The starting design is an 85-residue helical minibinder that lays its first two helices against the UPF0102 protein GCM10010960_09650 from Arenimonas.

The target sequence, which may be one domain of the protein: MAEDAALAFLTARGLTLLERNARFSVGELDLILLHGDTLVFAEVRQRKSEAFGGAAQSIDARKRRKCALAAQCWLKRNPRFADASCRFDAVLLTGTEDDWRIEWIQGAFVFEDVF

The starting binder: SEQAMLAAIIESADDFAEDLLGALQVVKDAKTESDRQLGVNIFKVIAKYSERVLLNDVRQHPASKGIFDDFMAFKDRVWEKVKAQ

Predicted complex (target, then binder):
Amino acid sequence: MAEDAALAFLTARGLTLLERNARFSVGELDLILLHGDTLVFAEVRQRKSEAFGGAAQSIDARKRRKCALAAQCWLKRNPRFADASCRFDAVLLTGTEDDWRIEWIQGAFVFEDVF
Amino acid sequence: SEQAMLAAIIESADDFAEDLLGALQVVKDAKTESDRQLGVNIFKVIAKYSERVLLNDVRQHPASKGIFDDFMAFKDRVWEKVKAQ
Repeated sequence: MAEDAALAFLTARGLTLLERNARFSVGELDLILLHGDTLVFAEVRQRKSEAFGGAAQSIDARKRRKCALAAQCWLKRNPRFADASCRFDAVLLTGTEDDWRIEWIQGAFVFEDVF
Repeated sequence: SEQAMLAAIIESADDFAEDLLGALQVVKDAKTESDRQLGVNIFKVIAKYSERVLLNDVRQHPASKGIFDDFMAFKDRVWEKVKAQ
């Protein structure tokens, strides 16, 4: 649905999917991808309208913390990426499955922004 | 309003409490000492951050003191369970 569209959008732009819907007791990760050598944790969000397009910059601190904690758990489980550069992206979708408008915000935050 | 502000602080404290329980679960599920230490470190990060945030809320809104005290007691109880693992 919206997550499938976000994945298709990102892969069309050269990102490689590693895992979807990774869940941990401290949080969850929607999409985990590689963009070149950078490990990307992409949060997929569906909006009612583009009037809230700035909402990505205001992803609340609680959601950022849960994403960062889940990413730490994922990296522990996947030690080959222990030294990888990481970033957190947001993919914002407005509209319907026939006509998604997609805004991709690269580097919405990094680990250092969370705590 | 004060009621709306207190409700937001309660929600924040409840969210931190959920995170502390999540850290405990990381420790409980650990298969190695390294995995166990990850859970302990996550707990400590959450505990330090949440105390700082909620204490600042008390300074700005003294009516939230009870929320802070309850949270700190809960955090201490969860820490005892973490140590027992």

The binder's first helix meets a positively charged patch on a target helix. Its Asp15 and Asp19 form salt bridges with target Arg62 and Lys66, respectively, and its Phe16 rests against target Arg65. Farther along, binder Gly22 makes a backbone hydrogen bond to Ser25 in a target loop, which binder Gln25 also touches.

The second helix supplies mostly nonpolar contacts. Binder Leu38 lies against target Cys73 and Lys76, binder Ile42 and Ile46 against target Leu69, and binder Val45 against target Phe115. Binder Tyr49 spans target Arg65 and Phe115, and binder Ser34 hydrogen-bonds to target Lys76.

All structures and binding effects here are computed predictions, so experiments might show something different. Each round makes its replacements in the incumbent, the best design up to that point.

Is there any binding benefit from E18W/D35E? None: the pair is predicted to be a large liability. In the incumbent, binder Glu18 has no lasting contact with the target, and binder Asp35 only grazes target Lys76. The variant cannot be placed reliably on the target, so there are no new contacts to compare. Trading an acid for a bulky tryptophan near a basic patch may be costly, but this round cannot separate the two replacements.

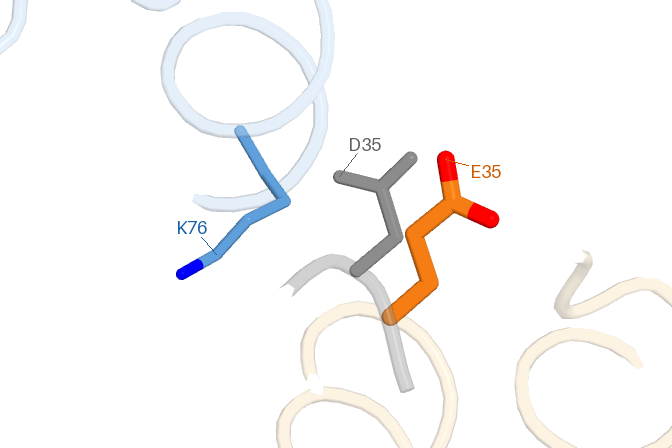
Binder replacement D35E is shown with target Lys76, with the old side chain gray, the new one orange and the target's residues blue. Throughout, dashed lines are the polar contacts of just the one model drawn; the description keeps to bonds found in a majority of the models.

Is binding gained or reduced with Y49I? Reduced, and by a wide margin in the prediction. Binder Tyr49 rests against target Arg65 and Phe115, whereas isoleucine only brushes target Arg65 and Val114 and loses Phe115. A flat ring can lie along both an arginine and another aromatic ring, and the shorter, branched isoleucine probably cannot cover the same surface.

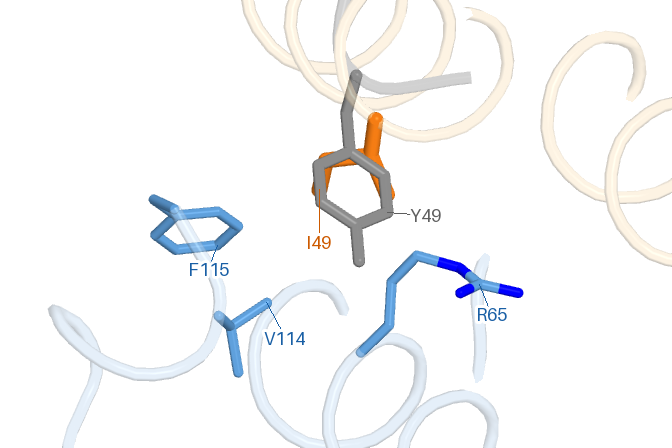
Binder replacement Y49I appears with target Arg65, Val114 and Phe115.

Would F16Y/V26L hurt how this binder sticks to the target? No, it is expected to have no real effect, and the incumbent stays. Binder Val26 skims target Ser25, Val26 and Cys73, and the longer leucine settles against the latter two. Meanwhile, binder Tyr16 has a looser hold on target Arg65 than phenylalanine has. A gain at one position may be cancelling a loss at the other.

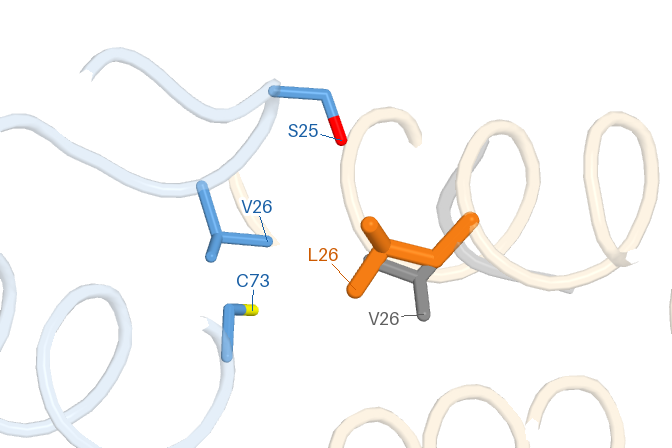
Binder replacement V26L is drawn with the target's Ser25, Val26 and Cys73.

Does F16Y alone bring any binding benefit? None: it is a predicted liability. Here tyrosine lies against target Arg65 just as phenylalanine does. Elsewhere, binder Asp19 gains a salt bridge to target Arg62, but binder Tyr49 comes away from target Phe115. The added hydroxyl may shift how the binder sits, at the expense of that aromatic contact. The result also suggests that V26L offsets a cost in the previous round.

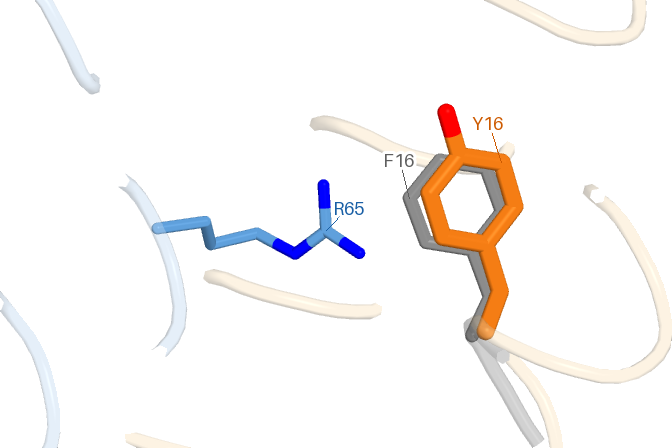
Binder replacement F16Y is shown beside target Arg65.

Is binding gained or reduced with R52W? Predicted binding is sharply reduced. Binder Arg52, on the second helix, has no stable partner on the target, and with tryptophan there the complex has no dependable modelled arrangement. The contacts do not explain the loss, though the arginine might matter to the binder's own structure.

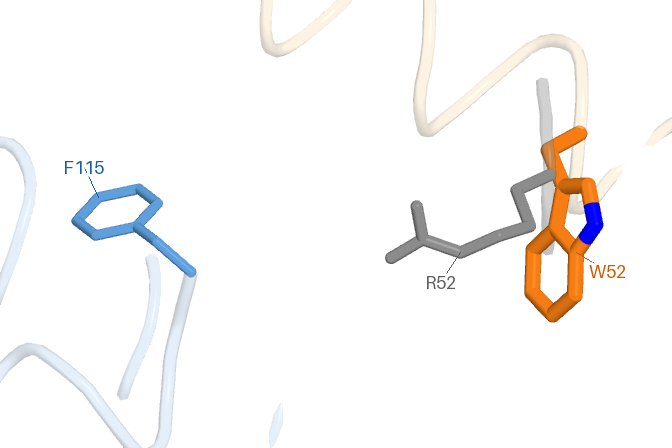
Binder replacement R52W appears with target Phe115.

Would S34P/I42P hurt the binder's hold on the target? Yes, it is predicted to hurt badly. The pair removes the serine that hydrogen-bonds to target Lys76 and the isoleucine that covers target Leu69, and no trustworthy placement remains. Proline lacks the backbone amide hydrogen that a helix relies on, so it plausibly distorts the middle of the second helix at position 42, although neither proline is tested alone.

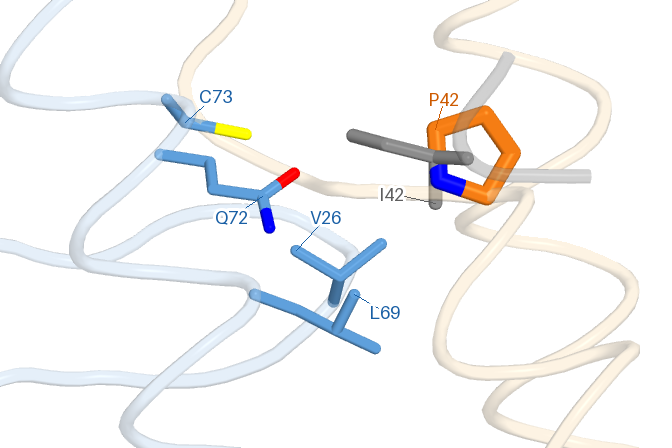
Binder replacement I42P is overlaid on the earlier design's pose, with target Val26, Leu69, Gln72 and Cys73.

Any binding benefit from G22T/L38D? None: the computed penalty is severe. In the incumbent, binder Gly22 comes close enough to target Ser25 for a backbone hydrogen bond, and binder Leu38 covers target Cys73 and Lys76. How the variant would sit is uncertain. Threonine may crowd the target loop, and aspartate puts a short, charged group where there was nonpolar packing. Either or both could be responsible.

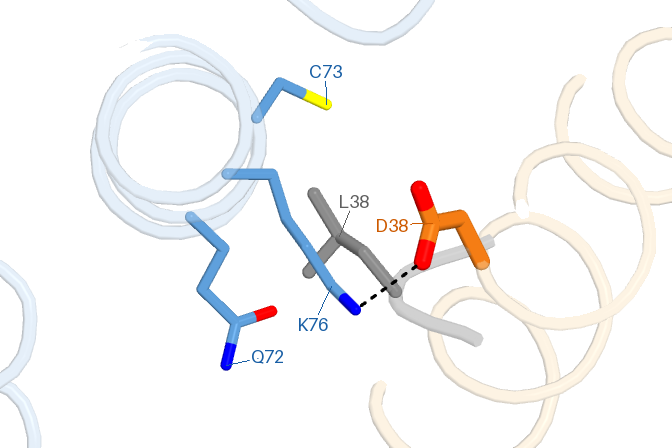
Binder replacement L38D is drawn with target Gln72, Cys73 and Lys76.

Is binding gained or reduced with L38F? Gained, according to the prediction, and this variant becomes the incumbent. Phenylalanine keeps leucine's contacts with target Cys73 and Lys76 and extends to target Gln72. Its neighbours engage further too: binder Asp35 forms a salt bridge with target Lys76, and binder Ile42 now reaches target Gln72. The broad ring seems to fit this face of the target helix more fully, helping to seat the surrounding part of the binder.

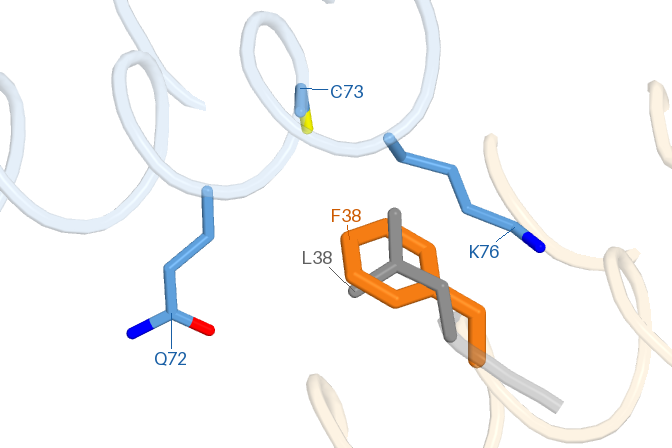
Binder replacement L38F is shown with target Gln72, Cys73 and Lys76.

Would I42V hurt how the binder sticks? Yes, it is expected to hurt a great deal. Binder Ile42 sits against target Leu69 and Gln72, but the valine variant finds no convincing position on the target. Valine is also nonpolar and branched, and only one carbon smaller, which suggests that this spot depends on isoleucine's full reach.

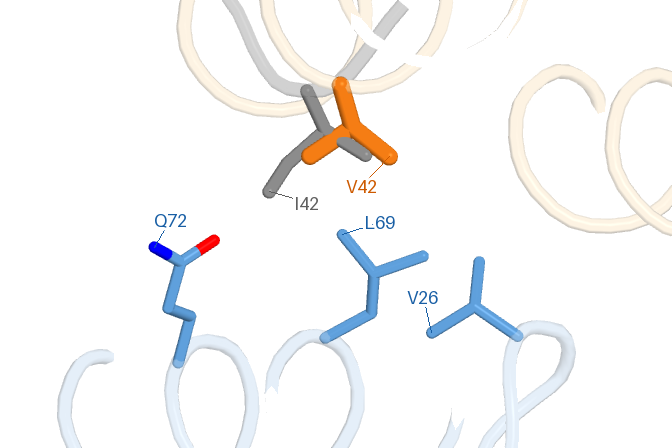
Binder replacement I42V appears with target Val26, Leu69 and Gln72.

Is there any binding benefit from I10K/Y49H? Yes, a predicted benefit, and both replacements join Phe38 in the incumbent. Binder position 10 has no sustained target contact as either isoleucine or lysine. Binder His49 keeps tyrosine's contact with target Phe115 but gives up the one with target Arg65, so the contacts offer no clear reason for the gain. A smaller ring may fit more comfortably, or lysine may suit the binder's first helix better, and neither can be credited alone.

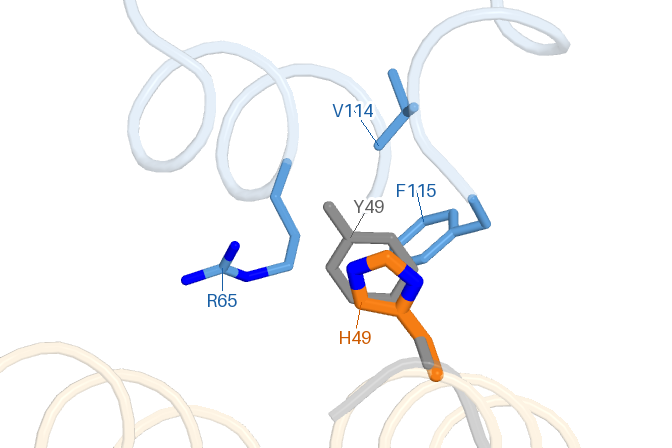
Binder replacement Y49H is drawn with target Arg65, Val114 and Phe115.

Is binding gained or reduced with D19W? Greatly reduced, as modelled. In the incumbent, binder Asp19 forms salt bridges with target Arg65 and Lys66. Tryptophan exchanges these for packing against target Val26, Arg65, Lys66 and Leu69, plus a hydrogen bond to the backbone of that valine.

The surrounding contacts shift as well. Binder Asp15 gains a salt bridge to target Lys66, and binder His49 touches and hydrogen-bonds to target Arg65. However, the binder's Phe16, Glu18 and Ile42 lose their contacts with the target's Arg65, Arg62 and Gln72, respectively. The new packing apparently cannot repay the loss of a negative charge in this basic patch and the disturbance around it.

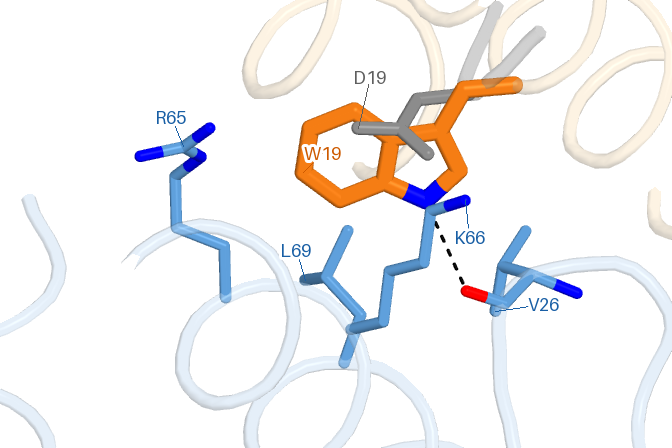
Binder replacement D19W is shown with target Val26, Arg65, Lys66 and Leu69.

Would H49I hurt the binder's grip on the target? Yes, it is predicted to hurt. Isoleucine touches target Phe115 as histidine does, but binder Ile42, two turns away, loses target Gln72. Isoleucine has now fallen short of both tyrosine and histidine at this position, consistent with a preference for a flat ring beside the target's phenylalanine.

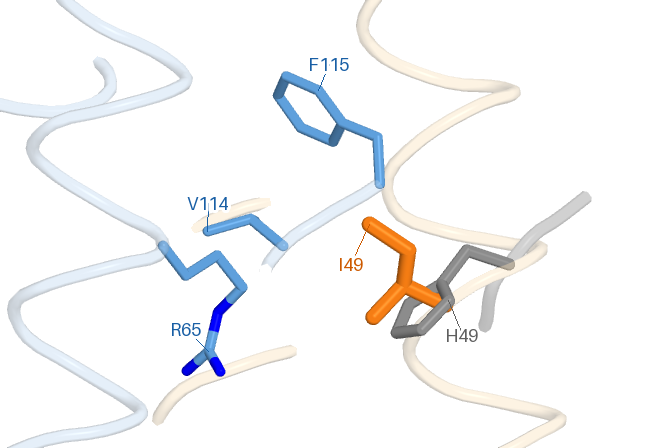
Binder replacement H49I appears with target Arg65, Val114 and Phe115.

Any binding benefit from I42T/H49I? None: together they are a heavy predicted liability. Binder Ile49 again keeps the contact with target Phe115. Where binder Ile42 presses against target Leu69 and Gln72, threonine only grazes target Val26 and Leu69, and binder Glu18 loses its salt bridge to target Arg62. The drop exceeds that of H49I alone, so the smaller, more polar threonine probably adds its own cost, in line with the valine result.

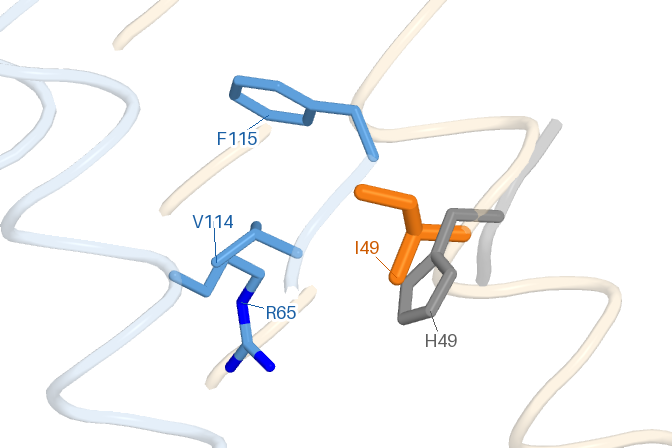
Binder replacement H49I, from the pair I42T/H49I, is drawn with target Arg65, Val114 and Phe115.

Is binding gained or reduced with V45L? A gain is predicted, and Leu45 is carried forward in the incumbent. Both valine and leucine lie against target Phe115, so no new partner accounts for the difference. Leucine reaches farther and may meet the ring more snugly. It also favors a helix more than valine, whose side chain branches right next to the backbone.

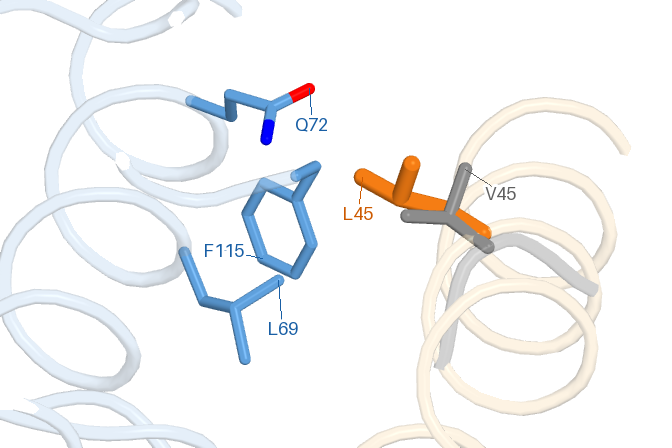
Binder replacement V45L is shown with target Leu69, Gln72 and Phe115.

Would D15E/S64A hurt how the binder sticks? No, the prediction shows little change, and the pair is not kept. Binder Glu15 preserves aspartate's packing and salt bridge with target Arg62 and also pairs with target Arg65. Binder position 64, on the third helix, has no regular contact with the target in either form. Either acid seems adequate at position 15, and the added salt bridge brings no evident advantage.

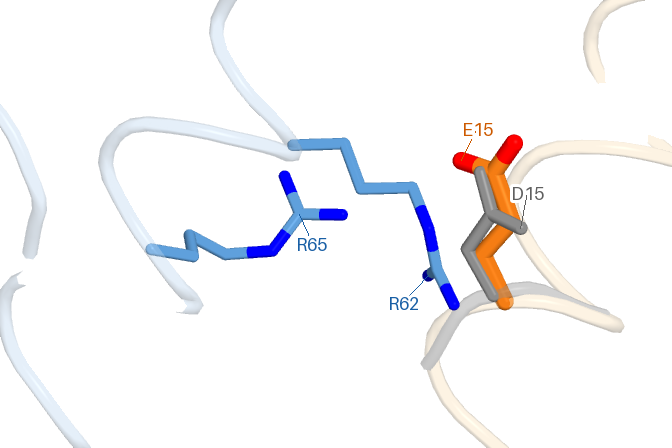
Binder replacement D15E appears with target Arg62 and Arg65.

Does D19E bring any binding benefit? No benefit and no harm are predicted, so aspartate stays. Binder Asp19 pairs with target Arg65 and Lys66, while the longer glutamate lies along Arg65 and keeps only that salt bridge. Set beside the tryptophan result, this suggests that having a modestly sized acid here matters more than its exact partners.

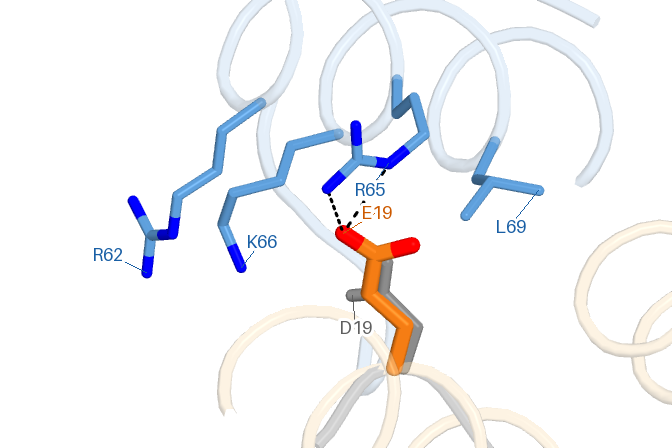
Binder replacement D19E is drawn with target Arg62, Arg65, Lys66 and Leu69.

Is binding gained or reduced with H49K? Reduced, by the computed comparison. Lysine retains histidine's contact with target Phe115 and adds a hydrogen bond to the backbone of target Val114, while binder Asp19 comes against target Leu69. These additions do not explain a loss. The missing ring is a plausible cause, as with isoleucine, and a positive charge near target Arg65 may also be unwelcome.

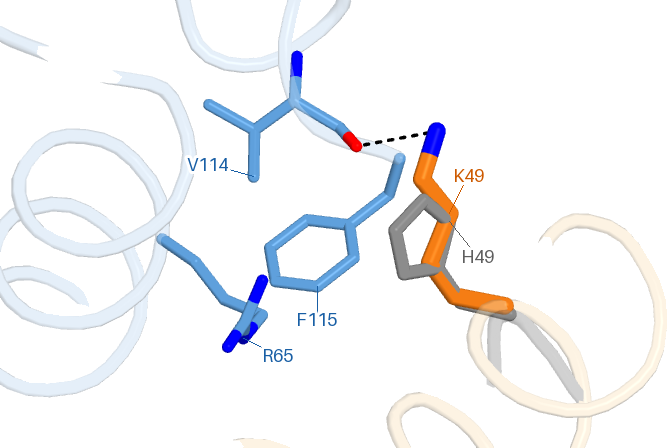
Binder replacement H49K is shown with target Arg65, Val114 and Phe115.

Would A8E hurt the binder's hold on the target? No, it is expected to make no real difference, and the incumbent stands. Neither alanine nor glutamate at this early position in the binder's first helix makes a lasting target contact. The extra negative charge is probably too far from the basic patch to matter.

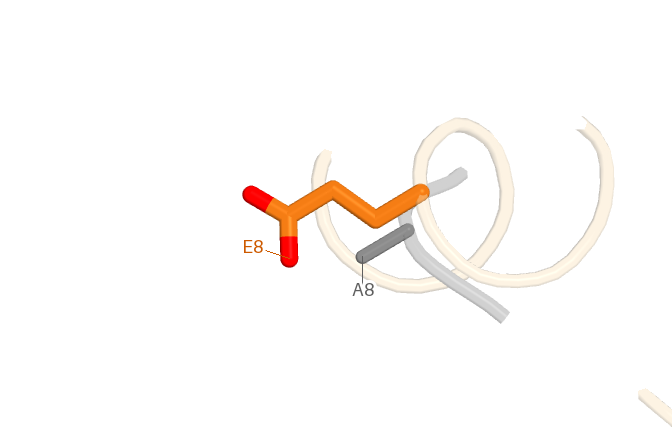
Binder replacement A8E is shown with no target residue close enough to be drawn.

Any binding benefit from L45K? No benefit, but no harm in the prediction either, and leucine remains. Lysine lies against target Phe115 as leucine does and adds a hydrogen bond to target Gln72. Its long hydrocarbon stem can probably stand in for leucine while its charged tip finds a polar partner. Both residues are longer and more helix-friendly than valine, which may be what this position rewards.

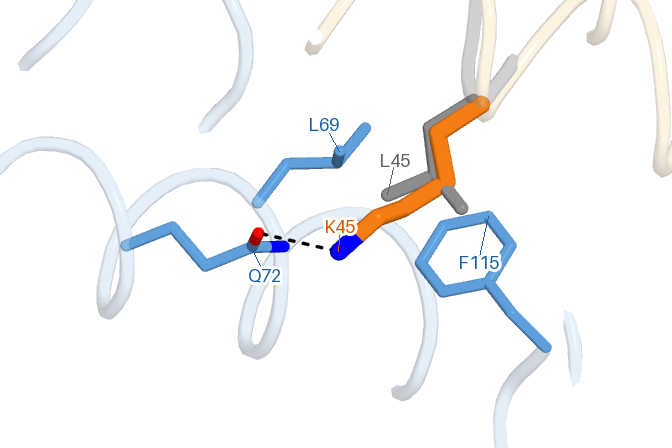
Binder replacement L45K appears with target Leu69, Gln72 and Phe115.

The best design of the series carries I10K/L38F/V45L/Y49H. It ranks far above the starting design in predicted binding, and its interface is modelled with confidence.

Its sequence: SEQAMLAAIKESADDFAEDLLGALQVVKDAKTESDRQFGVNIFKLIAKHSERVLLNDVRQHPASKGIFDDFMAFKDRVWEKVKAQ

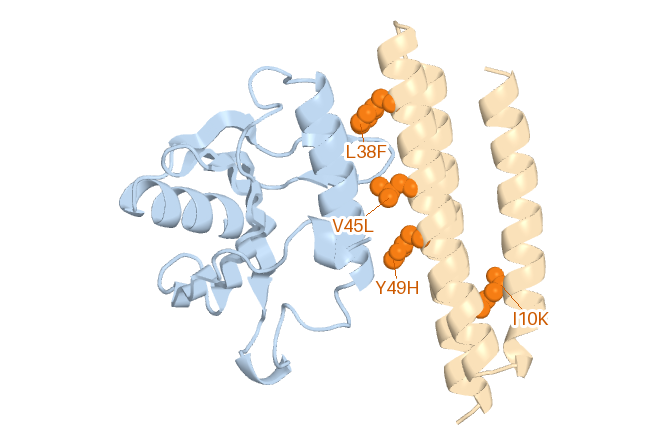
The whole final complex is shown with the target pale blue, the binder pale orange and the side chains that differ from the start as orange spheres.

The predictions favor a binder that brings acids to the target's basic patch and closely fitted nonpolar side chains to the surface beside it. On the first helix, binder Asp15, Glu18 and Asp19 pair with the patch formed by target Arg62, Arg65 and Lys66, and glutamate appears to serve equally at positions 15 and 19. Binder position 16 does better with phenylalanine than tyrosine against target Arg65, while binder Gly22 and Gln25 meet the target loop at Ser25.

On the second helix, the predictions favor phenylalanine at position 38 against target Gln72, Cys73 and Lys76, with binder Ser34 and Asp35 as polar partners for that lysine. Position 42 calls for isoleucine, which shares target Leu69 with binder Ile46. Around target Phe115, binder position 45 suits a longer side chain such as leucine or lysine, and position 49 suits a ring. Histidine fills that role in the best design, though its advantage over tyrosine is seen only together with Lys10.

The changes predicted to weaken binding, and so best avoided, are a smaller side chain at binder position 42, isoleucine or lysine at 49, and tryptophan at 19 or 52. Prolines in the second helix, G22T/L38D and E18W/D35E are also disfavored, though only tested as pairs. Extra contacts alone are a poor guide on this target, where the predictions seem to reward matching charge and shape.